The problem at this site on the YaeQ protein from Catenovulum sp. TS8 is satisfying two kinds of surface at once: a strand edge whose backbone needs hydrogen-bond partners, and a neighbouring hydrophobic patch bordered by basic side chains. Every structure and every effect on binding here is computed, not measured.

Target sequence: MARLLAFSINAKVGLVFTKGLSSVEEPDIWIRTLDEQTSLWIDVGEPSVDRIKKASRQAREVKVYSFNSKSDVWWEQGRSKFAMLKVSIFRFDLQSVKAFAALIERTMDVSITITGNSALIAADLGECEVVWEPLQVV

Starting 67-residue minibinder: NEEEDDFNPNVKRVHFRGDLEFDEDEGRFVFRSNMTVRARGQRRTMIVEMPLPKGYTEPEPLEILAQ

The binder's first strand pairs with target R106 through I114, using the backbones of K12, V14, F16, G18 and L20. Binder F16, F31, M35, V48 and M50 cover the patch around target L4, F7 and F17, while the second helix reaches target R106 and the target's N-terminus. Each round edits the incumbent, meaning the best binder so far.

Round 1 tries R28→Q/L65→F, and the variant's predicted affinity is similar to the starting design's. Binder R28 gives up a hydrogen bond to the backbone of target K19. Position 65 loses its backbone hydrogen bond to target M1 and its packing against M1 and I104. Neither replacement finds a lasting partner, so the contacts don't explain why this costs so little. The start remains the incumbent.

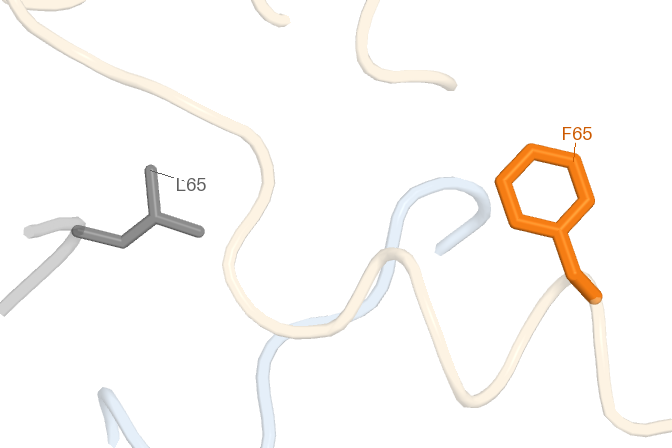
L65→F, with the old side chain gray and the new one orange; target residues are blue in close-ups, but none is near enough here. Throughout, dashed lines are the polar contacts of just the one model drawn; the text goes by what most predictions agree on, which may be fewer bonds.

In round 2, the sequence containing I64→F is predicted to bind more tightly. The isoleucine, on the second helix, has no persistent contact, whereas phenylalanine lies against target R3 and L21. An aromatic face plausibly suits both an arginine and a leucine. Binder Q67 also gains backbone hydrogen bonds to target M1 and A2, although a few contacts elsewhere drop out. This becomes the incumbent.

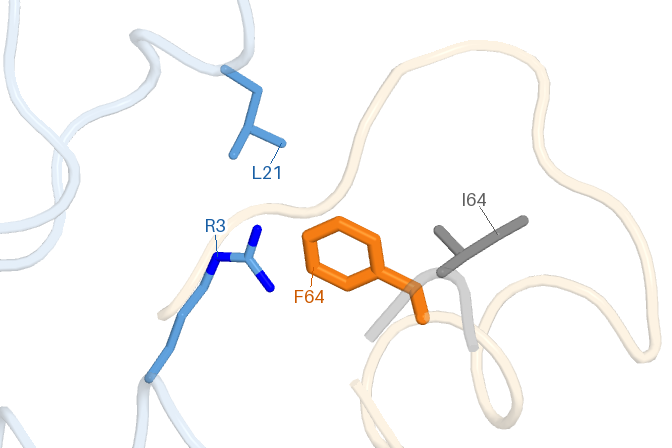
I64→F with target R3 and L21.

For round 3's M50→E/Q67→Y, the model expects binding to fall. Binder E50 forms a salt bridge with target R3 but loses methionine's contact with target L4. At the binder's tail, Y67 rests on target F67, and the backbone bonds to M1 and A2 disappear. Either a charge in the hydrophobic patch or the shifted tail could be responsible, and neither edit is kept.

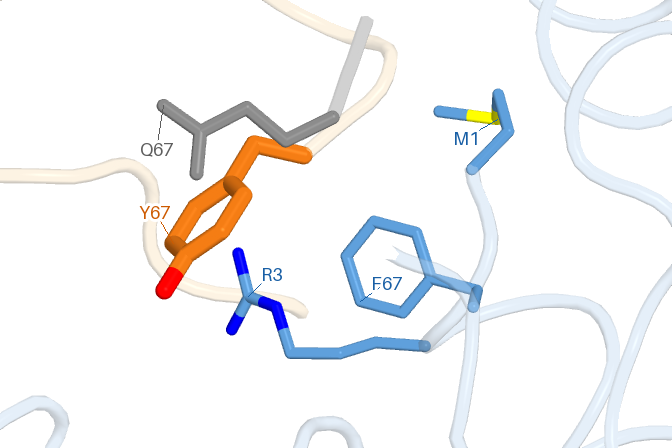
Q67→Y with target M1, R3 and F67.

Following F64→Y in round 4, modelled binding is essentially unaltered. Tyrosine keeps the contact with target R3 and loses the one with L21, suggesting that the ring against arginine is the more useful part. The hydroxyl brings no evident benefit, so F64 stays.

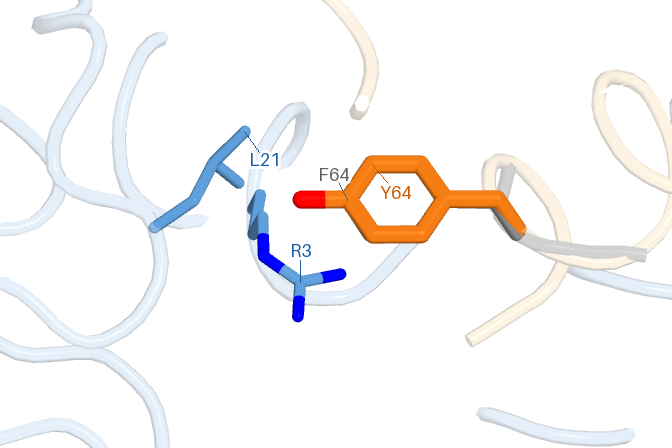
F64→Y with target R3 and L21.

The round 5 variant, F64→M, has lower predicted affinity than the incumbent. Methionine settles on neither target R3 nor L21, and binder Q67 loses its backbone bonds to the target's N-terminus. Taken with isoleucine and tyrosine, this suggests that the position needs a flat ring as well as hydrophobicity. F64 is retained.

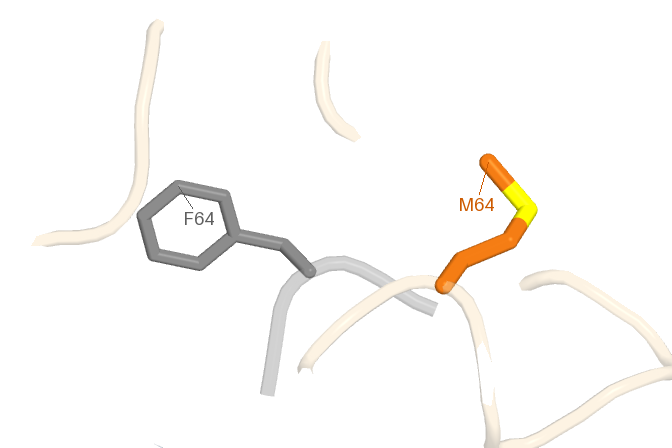
F64→M, with no target residue close enough to draw.

In round 6, the sequence with A66→T is expected to bind more loosely. Alanine only grazes target M1, A101 and I104, and threonine holds no stable contact. Binder F64 also comes away from target R3 and L21. A β-branched residue, less comfortable in a helix, may disturb how this segment sits. Alanine stays.

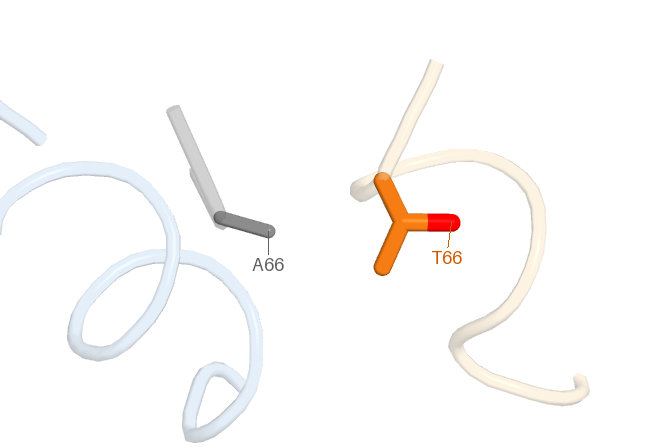
A66→T, with no target residue in drawing range.

For V14→F in round 7, binding is predicted to drop. This first-strand position keeps its backbone bond to target I112 and its contact with S8, and adds packing on target A11 and I114. However, binder K12 loses its hydrogen bonds to the backbones of target I9 and A11, along with its own packing on I114. The ring appears to gain contacts at its neighbour's expense, and the edit is discarded.

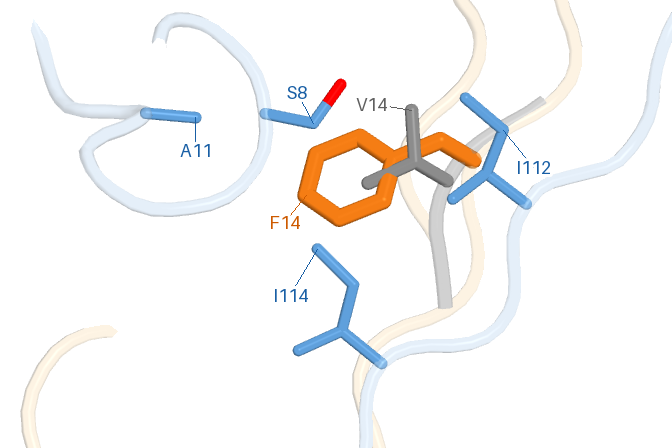
V14→F with target S8, A11, I112 and I114.

After V14→L in round 8, computed binding is about the same. Leucine touches target S8, I112 and I114, while binder K12 loses only its bond to A11. There seems to be room for a somewhat larger aliphatic side chain, but no reward for it, so V14 remains.

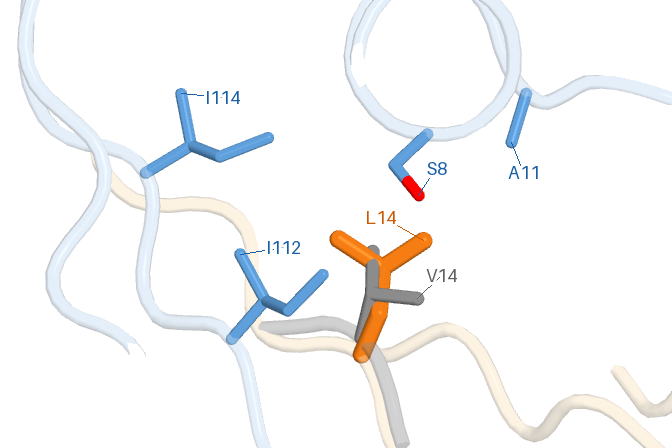
V14→L with target S8, A11, I112 and I114.

Round 9 brings N8→D/D19→S, a variant with higher predicted affinity. In a binder loop, position 8 loses a marginal contact with target T115. On the first strand, S19 still sits against target T107, though without aspartate's hydrogen bond in this structure. Binder A66 gains a backbone bond to target M1, and binder H15 and L65 pick up packing on target D109 and M108, respectively. The benefit may lie in these wider adjustments, and neither edit can be credited alone. Both join the incumbent.

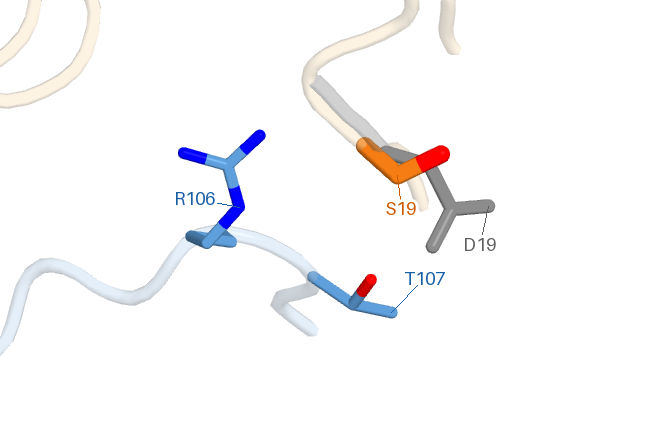
D19→S with target R106 and T107.

In round 10, the sequence carrying E49→Q is modelled as binding more loosely. Either residue at this third-strand position merely brushes target F17. Removing a negative charge might weaken attraction to the site's basic residues, but the local contacts offer no explanation. E49 is kept.

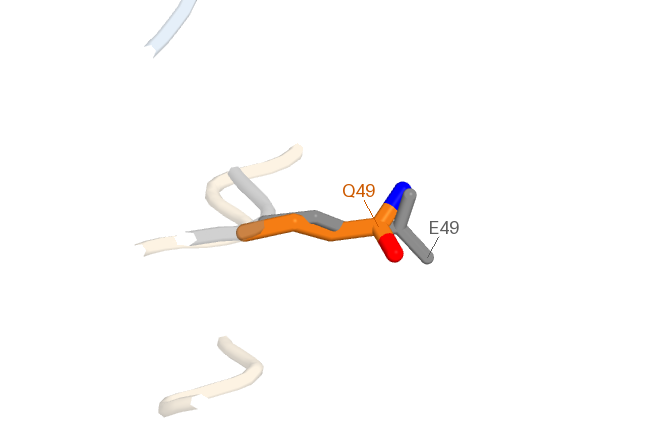
E49→Q, with no target residue near enough to show.

For D25→E in round 11, the model expects binding to fall sharply. The charge is unchanged, and neither loop residue makes a sustained contact with the target. Contacts shift elsewhere, with binder F16 leaving target M108, for example, but they don't account for so large a loss. An effect on loop shape is possible. D25 stays.

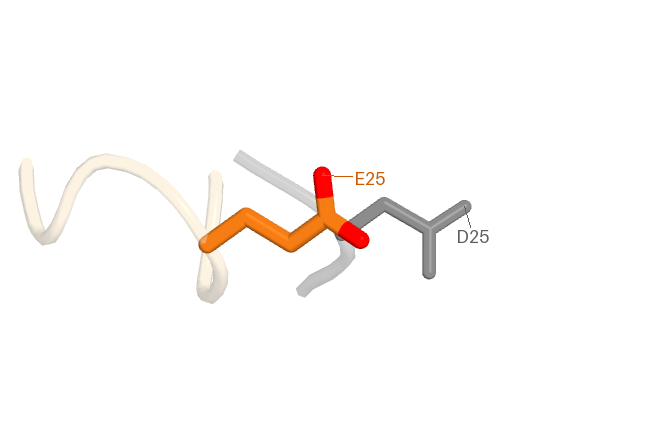
D25→E, with no target residue close enough to draw.

Following E58→L/F64→A in round 12, predicted binding is reduced. Binder L58 can lie against target R106 but cannot replace glutamate's salt bridge, and A64 reaches neither target R3 nor L21. The second helix thus loses two interactions at once, and this round cannot divide the cost between them. The incumbent stands.

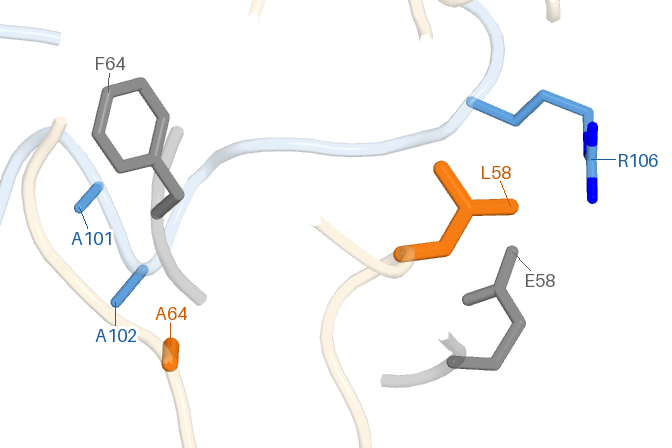
E58→L/F64→A with target A101, A102 and R106.

The round 13 variant, S19→W, has much lower predicted affinity. Tryptophan contacts target T107 just as serine does, with no new partner for its large ring. Meanwhile, binder H15 loses packing on target D109, and binder P51 leaves target K19. Bulk at this polar spot may unsettle the pose, and serine is retained.

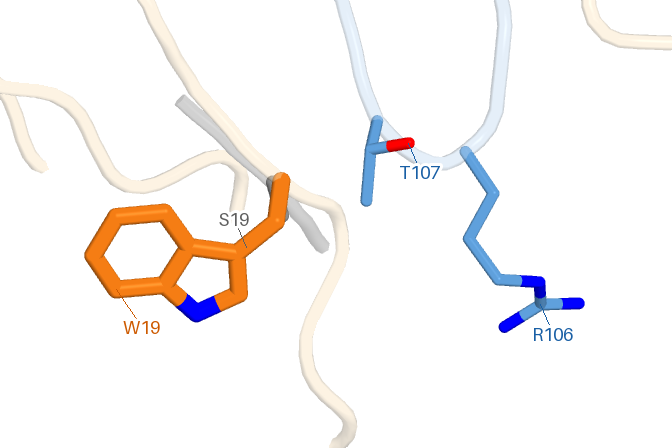
S19→W with target R106 and T107.

In round 14, the sequence containing E58→N is predicted to bind less tightly. The shorter, neutral asparagine loses the salt bridge to target R106 and finds nothing in its place. Because binder F64 is unchanged this time, the result is cleaner evidence that the charge pair matters. E58 stays.

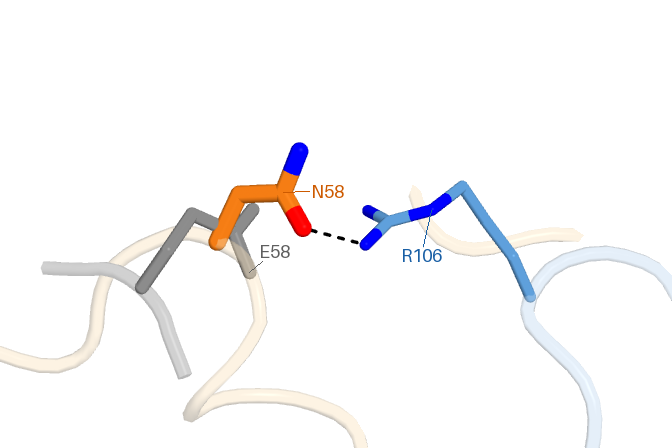
E58→N with target R106.

For P61→S in round 15, the model expects binding to rise. Neither residue engages the target consistently, so the effect looks indirect. Binder L65 moves from target M108 to L4, and the backbone of binder L20 gains another hydrogen bond to target R106. Replacing proline restores a backbone NH and may let the second helix settle more favourably. The edit is carried forward.

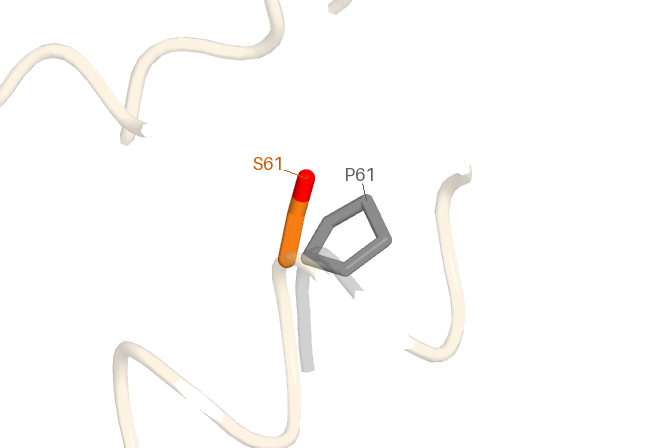
P61→S, with no target residue in drawing range.

After S19→N/L20→E in round 16, modelled binding is greatly reduced. In the current incumbent, binder S19 hydrogen-bonds to target T107, and asparagine keeps only the packing. Binder E20 preserves the backbone pairing with target R106 and lies against it, but loses the additional hydrogen bond and forms no salt bridge. Putting an acid near an arginine does not guarantee a charge pair. Either edit could carry the penalty, and both are dropped.

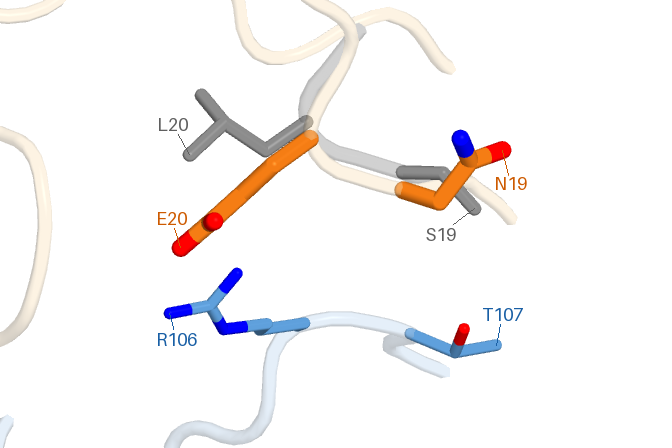
S19→N/L20→E with target R106 and T107.

Round 17 tries S19→T, and this variant's predicted affinity is similar to the incumbent's. Threonine keeps the hydrogen bond to target T107, though not the packing, which fits a preference for a small side chain with a hydroxyl. Serine stays.

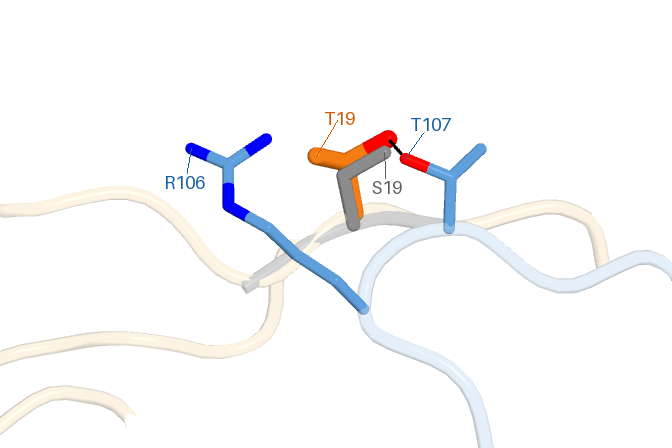
S19→T with target R106 and T107.

The best design overall is the round 15 incumbent, carrying N8→D/D19→S/P61→S/I64→F. It is predicted to bind far better than the start, and its interface is modelled with confidence.

Final sequence: NEEEDDFDPNVKRVHFRGSLEFDEDEGRFVFRSNMTVRARGQRRTMIVEMPLPKGYTEPESLEFLAQ

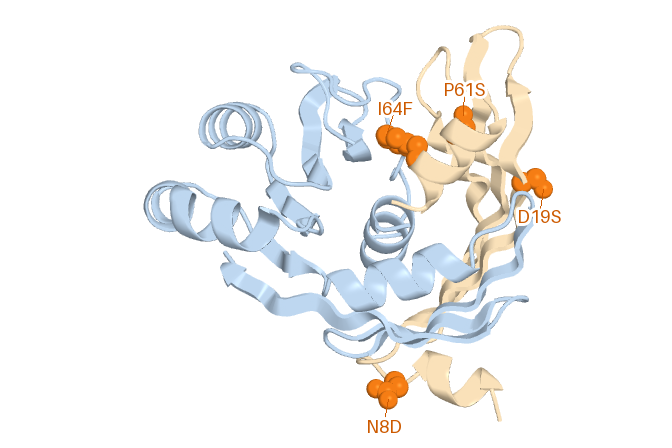
The final complex, with the target pale blue, the binder pale orange and the side chains that differ from the start as orange spheres.

The predictions favour a binder strand paired along target R106 to I114. On that strand, they favour a modest aliphatic residue at 14, leaving K12 room to reach the target backbone, and serine or threonine at 19 beside target T107. Binder H15 and R17 meet target D109, while binder F16, F31, M35, M46, V48 and M50 cover the hydrophobic patch, although none of these is tested alone.

On the binder's second helix, the preferences are glutamate at 58 for target R106, serine over proline at 61, an aromatic ring at 64 for target R3, and alanine over threonine at 66, where the binder's backbone meets the target's N-terminus. The predictions argue against large rings at binder positions 14 and 19, against neutralising E49 or E58, and, less certainly, against acids at 20 and 50. They also favour leaving binder D25 alone, since even a conservative edit without direct target contact can carry a large predicted cost.